User: The target is serine O-acetyltransferase from the Terrabacteria group, possibly just one domain of it.

Target sequence: MSGKASIGEQCTIMHQVTIGVDELKNNKAPVIGNNVFIGAGAKIIGNITVGNNVVIGAGAIVTKSVPNGKTVVGINRIIEQSNG

Starting minibinder: SASFILDKDSKDPGKYKIKLTKKSMKKLKKLTITGADTDTGETFTATIKFKKKGKKAKATVTQKGNGTLTKNSDNEFTLTLPKSFNMLTFNNDS

This is the structural model for those sequences.
């Protein structure tokens, strides 16, 4: 229970996926909801919650909680800084 | 690319069903599942190897450590991990 990674129903797992604690902070692993797509090479790390119907893009490094229905993309994404 | 579906058991939080499509089974040579308790160093490793047999793929399981991977059929398995495991890694090899 304490610290265990939890993955819900109907999740699609691609290759080279890691889900686990951030050893430098605490021993609570991620809690992942239902109908989540986890792209190849994605890492989901730390005491976070990933909501339902989330898409985690290939190579994404997920260290912050993700609301239901969102898409997370990798660190290399170039983002416009206006309004944002 | 090769993928699998992971379904948490509704009654046992330490138990998951792993399901593969026929397409994924034909593309995969092996699937390696690793779990760990980073506090104690305890580990579990299971490997599912797929061999072509006619139009179908046959799966065989080898495993080591504290946990179980049970073959339900060539495309469906049950994974049971200790409650303390806080790291999971899935590696697919085509």
């Amino acid at each position: 229970m304490s610290g265990k990674a939890s993955i819900g129903e109907q999740c699609t797992i691609m290759h080279q996926v890691t889900i686990g604690v951030d050893e430098l902070k605490n021993n609570k692993a991620p809690v992942i909801g239902n109908n989540v797509f986890i792209g190849a090479g994605a890492k989901i790390i730390g005491n976070i919650t990933v909501g339902n119907n989330v898409v985690i893009g290939a190579g994404a490094i997920v260290t912050k909680s993700v609301p239901n229905g969102k898409t997370v993309v990798g660190i290399n994404r170039i983002i416009e800084q206006s309004n944002g | 690319s090769a993928s699998f579906i992971l379904d948490k058991d509704s009654k046992d939080p330490g138990k998951y069903k792993i399901k593969l499509t026929k397409k994924s089974m034909k593309k995969l040579k092996k699937l390696t599942i690793t779990g760990a308790d980073t506090d104690t160093g305890e580990t579990f490793t299971a490997t599912i190897k797929f061999k072509k047999k006619g139009k179908k793929a046959k799966a065989t399981v080898t495993q080591k450590g504290n946990g179980t991977l049970t073959k339900n059929s060539d495309n469906e398995f049950t994974l049971t991990l200790p409650k303390s495991f806080n790291m999971l890694t899935f590696n697919n090899d085509s």

Model: Every structure and binding effect discussed here is computed, and none is measured.

User: What does N86M do in the binder's eighth strand?

Model: It is predicted to diminish binding. The binder's Asn86 rests against the target's Val21 and shares a backbone hydrogen bond with it. With the longer, nonpolar methionine, the complex has no reliable pose, so the cause is uncertain.

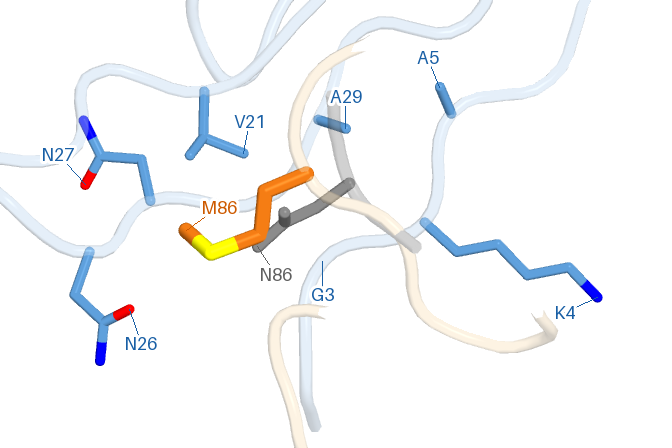
N86M near the target's Lys4, Ala5 and Val21, with the old side chain gray, the new one orange and target residues blue. The close-ups each come from a single predicted structure, whose polar contacts are dashed; the description keeps to bonds found in a majority of the models.

User: And P13K, in a binder loop?

Model: Predicted affinity is lower. The backbone of Pro13 hydrogen-bonds to the target's Lys4, while the lysine variant cannot be placed with confidence. Losing proline's rigidity may loosen the loop, and a positive charge may be unwelcome beside Lys4.

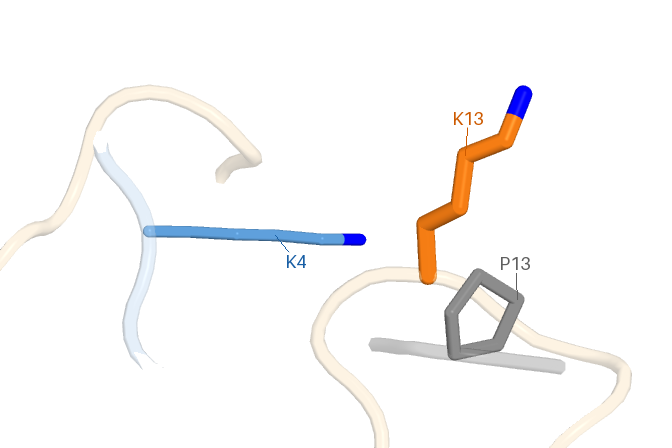
P13K beside the target's Lys4.

User: What about N86T?

Model: It is inferior by the score. Threonine touches the target's Gly3, Lys4 and Val21 but lacks the backbone hydrogen bond that Asn86 makes to Val21. The binder's Leu6 and Tyr16 also lose hydrogen bonds, to the target's Gln10 and Ile7. The extra packing apparently does not compensate.

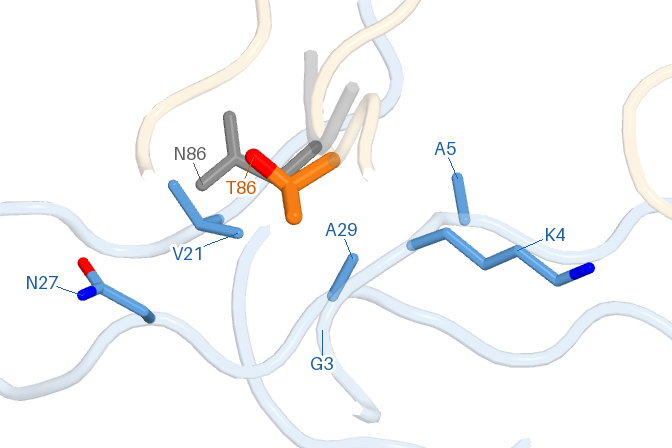
N86T with the target's Gly3, Lys4 and Val21.

User: How does F90T fare, further along that strand?

Model: It is predicted to boost binding greatly and becomes the best design so far. Phe90 lies against the target's Ile7 and Ile13. Threonine gives up that packing, keeps the backbone pairing with Gln16 and Val17, and adds side-chain hydrogen bonds to the target backbone at Met14, Gln16 and Val17. A small hydroxyl group seems to suit these backbone atoms better than a ring does.

Elsewhere, the binder's Ala2 gains hydrogen bonds to the target's His15 and its Asp37 forms a salt bridge with Lys4, although its Lys8 loses hydrogen bonds to Ser6 and Gly8.

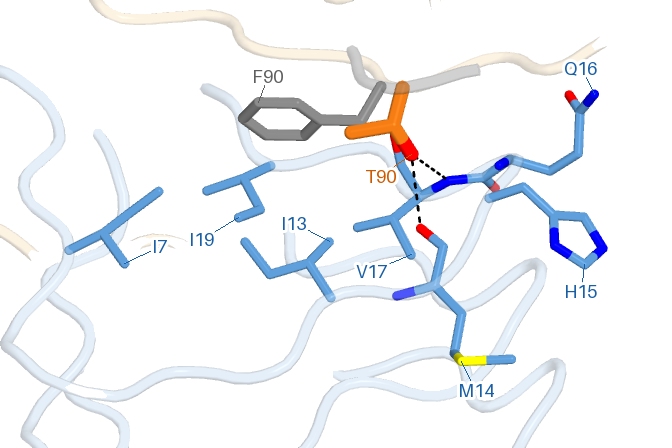
F90T among the target's Ile7, Ile13, Met14, Gln16 and Val17.

User: With Thr90 in place, what does N86F do?

Model: Predicted affinity is much lower. Asn86 still pairs with the target's Val21, but phenylalanine leaves no dependable pose. The ring may fit poorly, though bulk cannot be the whole story here, since the small threonine also falls short.

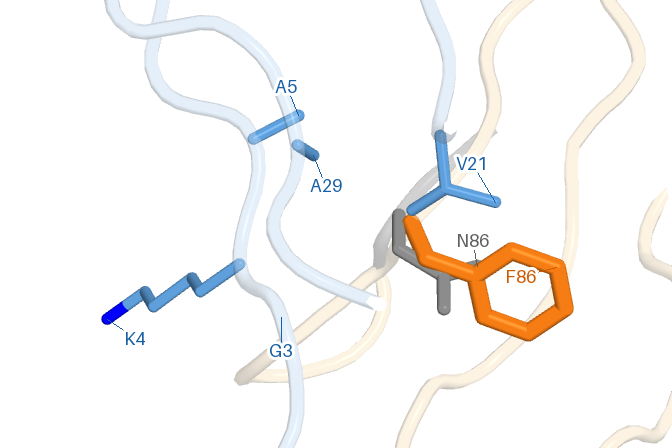
N86F near the target's Ala5, Val21 and Ala29.

User: What happens with T90N?

Model: It is far inferior by the score. Thr90's hydrogen bonds to the target's Met14, Gln16 and Val17 give way to an unresolved binding mode. Polarity alone seems insufficient: asparagine holds its polar atoms further out and lacks the branching that helps threonine favor a strand.

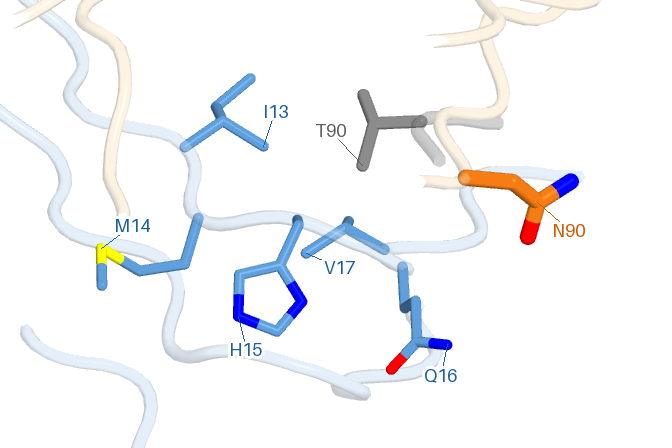
T90N beside the target's Met14, Gln16 and Val17.

User: And F85Y, in the loop before that strand?

Model: This mutation is predicted to diminish binding sharply. The binder's Phe85 sits against the target's Ala5 and makes a backbone hydrogen bond to it. Tyrosine adds only a hydroxyl, yet no trustworthy pose emerges. There may be no room or partner for that group.

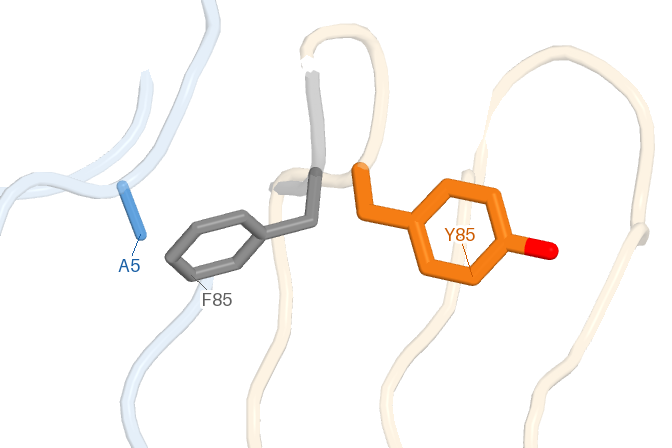
F85Y next to the target's Ala5.

User: What does L88Y do?

Model: Predicted affinity is far lower. The binder's Leu88 pairs through its backbone with the target's Ile19, and the tyrosine variant has no settled position on the target. A large, rigid ring may be hard to accommodate midway along this strand.

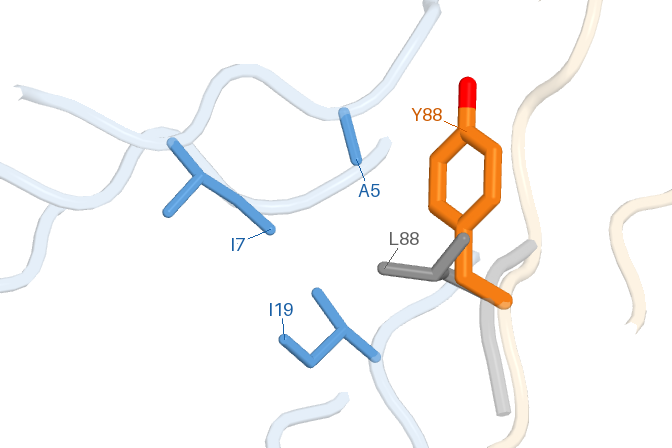
L88Y with the target's Ala5, Ile7 and Ile19.

User: How about K8I, in the binder's first strand?

Model: It is much inferior by the score. Lys8 lies against the target's Gly8, whereas isoleucine yields no convincing complex. That contact explains little, but a branched, nonpolar side chain may suit this loop less well than a flexible, charged one.

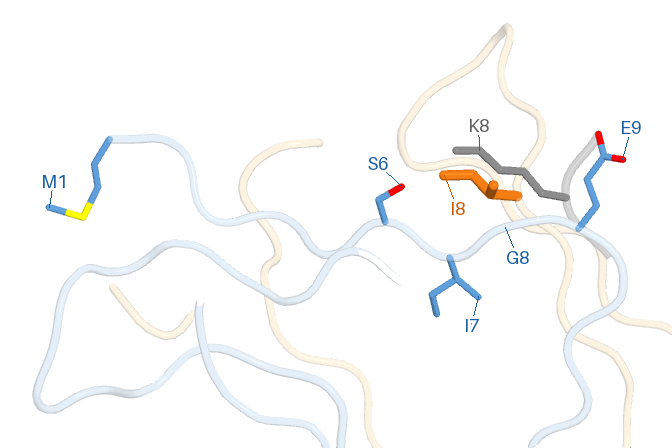
K8I near the target's Ser6, Gly8 and Glu9.

User: What if M87N and N92L come together?

Model: Predicted affinity is essentially unchanged, so neither is kept. Met87 covers the target's Gly20 and Val21, while asparagine reaches only Gly20. Leucine at binder position 92 keeps Asn92's contact with the target's His15 and adds Met14. The binder's Lys8 regains its hydrogen bonds as Ala2 loses its own. The mutations could each be neutral or could cancel out.

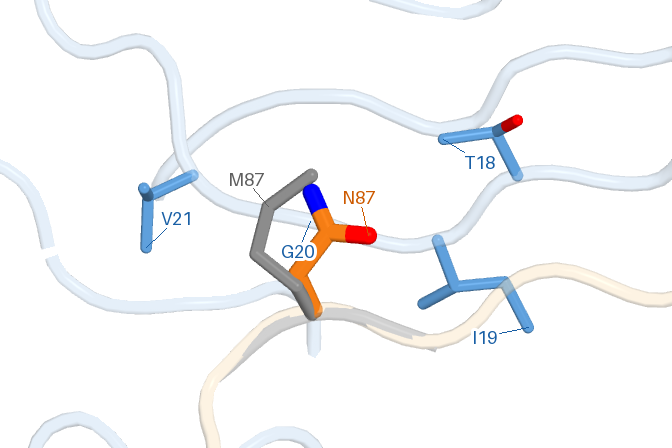
M87N beside the target's Gly20 and Val21.

User: What comes of I5V?

Model: It is predicted to diminish binding. The binder's Ile5 leans on the target's Gln10, while the shorter valine touches Thr12 instead. The binder also loses Asp7's hydrogen bond to the Gln10 side chain, Ala2's backbone pairing with His15 and Asp37's salt bridge with Lys4. Isoleucine's extra carbon may help seat the first strand.

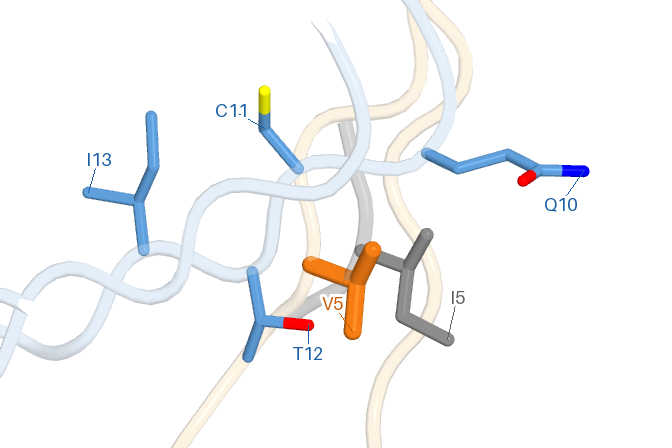
I5V with the target's Gln10 and Thr12.

User: And M87E?

Model: Predicted affinity is much lower. Methionine offers a nonpolar surface to the target's Gly20 and Val21, and with glutamate the pose becomes uncertain. Neither target residue has a side chain that could balance a negative charge, which may contribute.

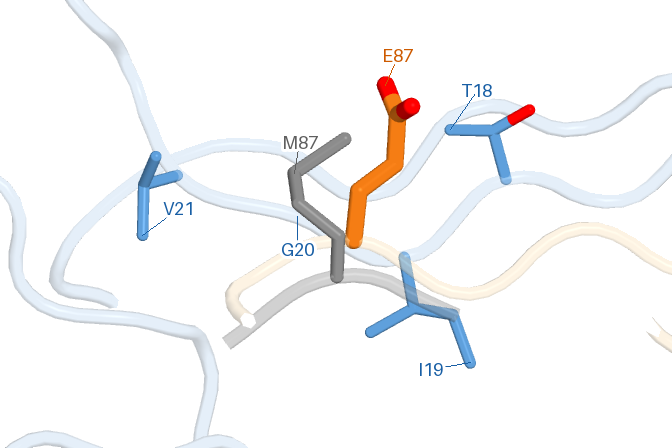
M87E near the target's Gly20 and Val21.

User: What about M87Q?

Model: It is also far inferior by the score, so charge is not the only problem. Glutamine touches the target's Thr18 and Gly20 but lets go of Val21. The binder's Asp37 and Asp39 lose salt bridges with Lys4, and Phe85 loses its backbone bond to Ala5. A long side chain with a polar tip seems a poor fit, whereas the shorter asparagine is tolerated, at least alongside N92L.

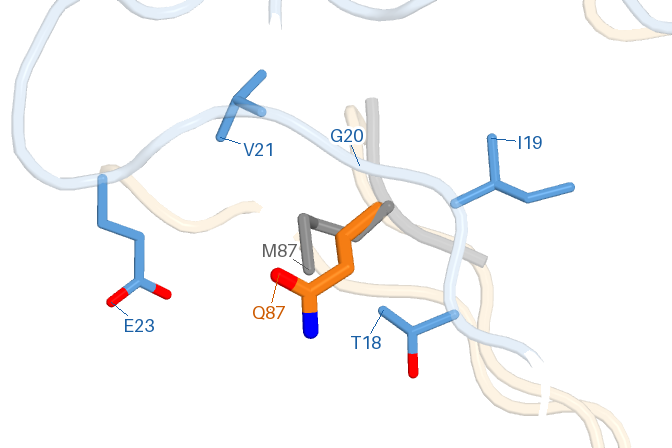
M87Q with the target's Thr18, Gly20 and Val21.

User: How do D7S and N92M fare together?

Model: The pair is predicted to boost binding, and both mutations enter the best design so far. The binder's Asp7 lies close to the target's Glu9, which is also negative. Serine removes that like-charge pairing while keeping hydrogen bonds to the backbone and side chain of Gln10. Met92 rests on the target's Met14 and His15, where Asn92 touches only His15.

The binder's Lys8 recovers its hydrogen bonds to Ser6 and Gly8, while Ala2 loses those to His15. Charge relief and wider nonpolar contact are both plausible causes, and neither mutation is tested alone.

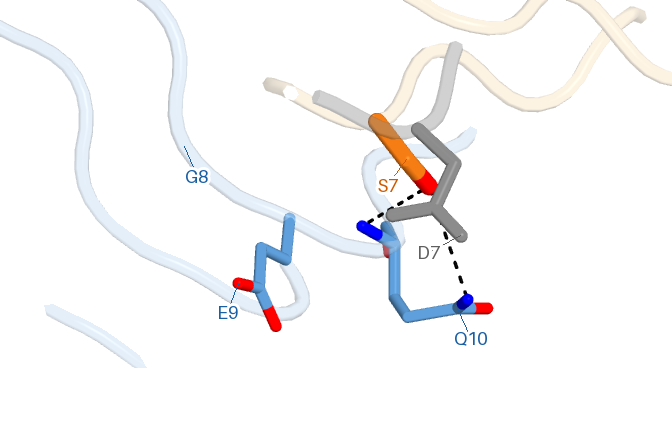
D7S beside the target's Glu9 and Gln10.

User: On that design, what do N86T and T90H do?

Model: They are predicted to diminish binding greatly. Thr86 still touches the target's Val21 but lacks the backbone bond. His90 makes no lasting contact with the target, so all of Thr90's hydrogen bonds vanish, and the binder's Met92 slips off Met14. Both ends of the strand lose anchors, and either mutation could contribute.

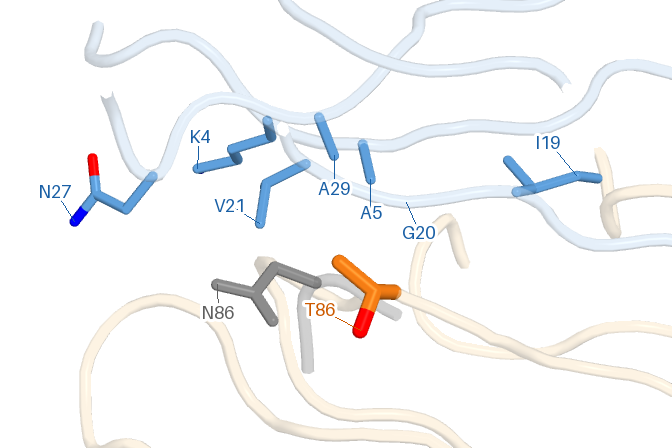
N86T near the target's Lys4, Ala5 and Val21.

User: What does S84G do in the loop before Phe85?

Model: Predicted affinity is higher, making this the best design so far. Ser84 has no consistent target contact, and glycine only grazes the target's Lys4. The neighboring Phe85, however, regains its backbone hydrogen bond and packing with the target's Ala5. Glycine can adopt backbone angles that other residues disfavor, which may let the loop settle against the target.

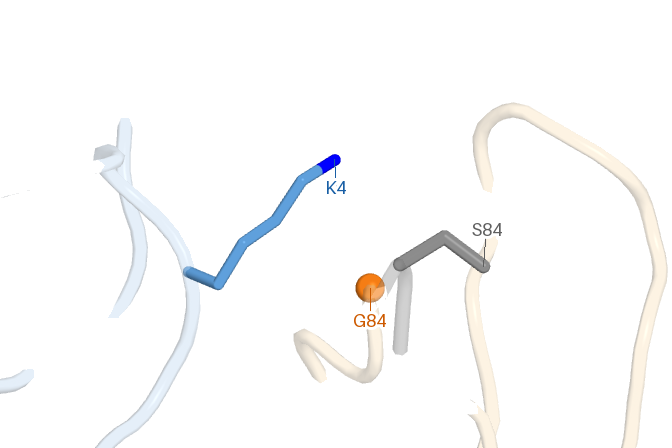
S84G near the target's Lys4.

User: With Gly84 kept, what about L6Y plus N86T?

Model: The combination is far inferior by the score. The binder's Leu6 nestles against the target's Ile7 and Ile13 and pairs with the backbone of Gln10 and Cys11. Tyrosine merely brushes those last two, and the binder's Tyr16 loses its hydrogen bond to Ile7. Thr86 keeps the backbone bond to Val21 this time but packs against Lys4 instead. The contacts suggest a disturbed first strand, although N86T alone is unfavorable in the starting design and may share the blame.

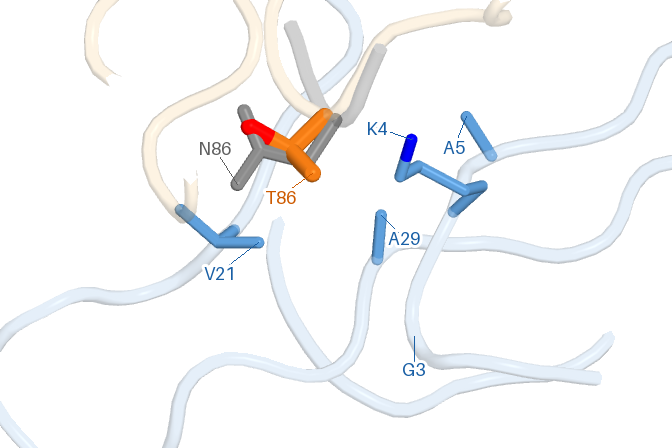
N86T with the target's Lys4 and Val21.

User: How does L88Y fare on the best design so far?

Model: Predicted affinity is lower, though the drop is smaller than before. Tyrosine keeps Leu88's backbone bond to the target's Ile19, but its side chain rests on Ala5 instead of Ile19. The binder's Phe85 loses its packing on Ala5, and Lys8 loses contact with Ile7. The ring may be competing with Phe85 for space.

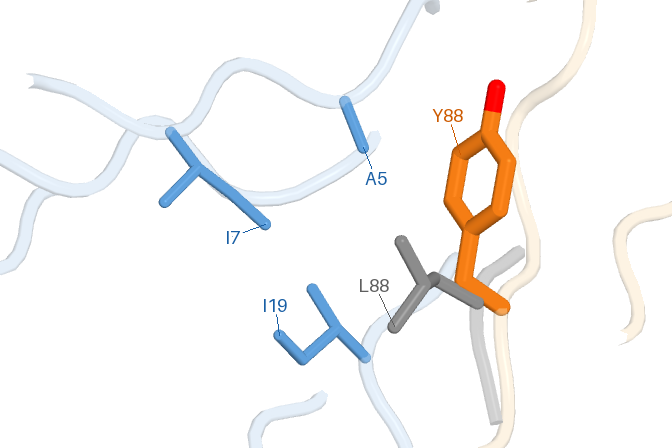
L88Y among the target's Ala5, Ile7 and Ile19.

User: And T90F, restoring the original residue?

Model: It is predicted to diminish binding. Phenylalanine preserves the backbone pairing with the target's Gln16 and Val17 and lies against Ile13 and Val17, but it cannot make threonine's side-chain hydrogen bonds. The binder's Phe85 also loses its packing on Ala5. The preference for threonine thus holds in two backgrounds.

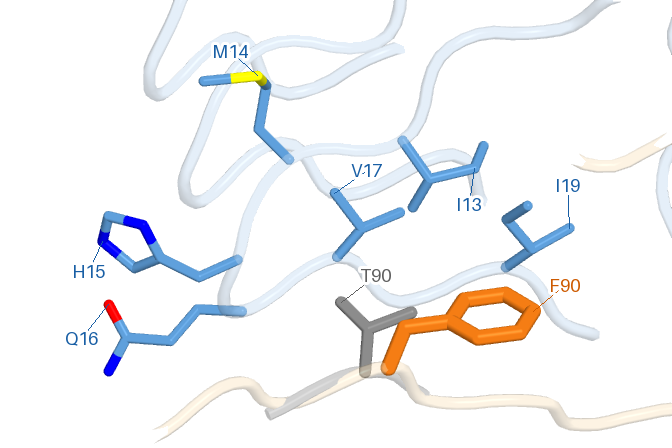
T90F with the target's Ile13, Met14, Gln16 and Val17.

User: Which design is best overall?

Model: The one carrying D7S, S84G, F90T and N92M. Its predicted affinity is far higher than the starting design's, and its interface is modelled with confidence.

Final sequence: SASFILSKDSKDPGKYKIKLTKKSMKKLKKLTITGADTDTGETFTATIKFKKKGKKAKATVTQKGNGTLTKNSDNEFTLTLPKGFNMLTTNMDS

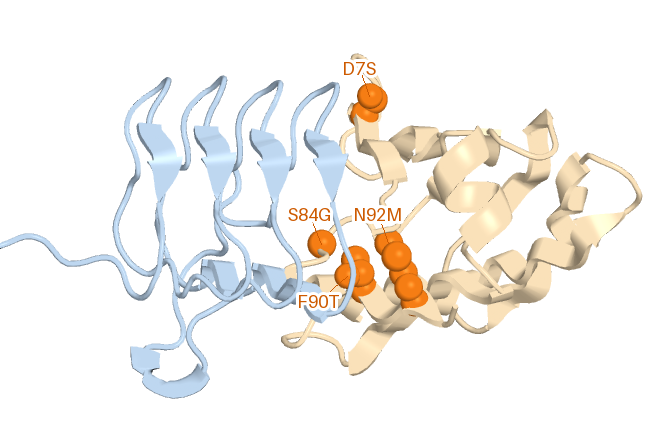
The whole final complex, with the target pale blue, the binder pale orange and side chains that differ from the start as orange spheres.

User: What does this target want from a binder?

Model: The predictions favor two binder strands that pair with the target's backbone. In the first, Phe4, Leu6 and Lys8 hydrogen-bond along the target from Ile13 to Gly8, while Phe4, Leu6 and the second strand's Tyr16 supply hydrophobic cover for the target's Ile7 and Ile13. Isoleucine is preferred to valine at binder position 5, and lysine to isoleucine at 8. A small, neutral hydrogen-bonding residue at 7 appears to suit the target's Glu9 and Gln10.

The eighth strand runs along the target from Val21 to Met14. The clearest predicted preference is for threonine at binder position 90, where its hydroxyl reaches the target backbone. The predictions also favor asparagine at 86, methionine at 87 against Gly20 and Val21, and leucine at 88 against Ile19. Methionine at 92 covers Met14 and His15, though its benefit is seen only together with Ser7. In the loops, Pro13 is worth keeping, and a flexible Gly84 seems to help Phe85 meet the target's Ala5.

The predictions argue against tyrosine at binder positions 85 and 88, and probably at 6, against glutamate or glutamine at 87, and against every replacement tried for Asn86 or Thr90. Side chains that preserve the backbone pairing tend to fare better than those that simply add bulk.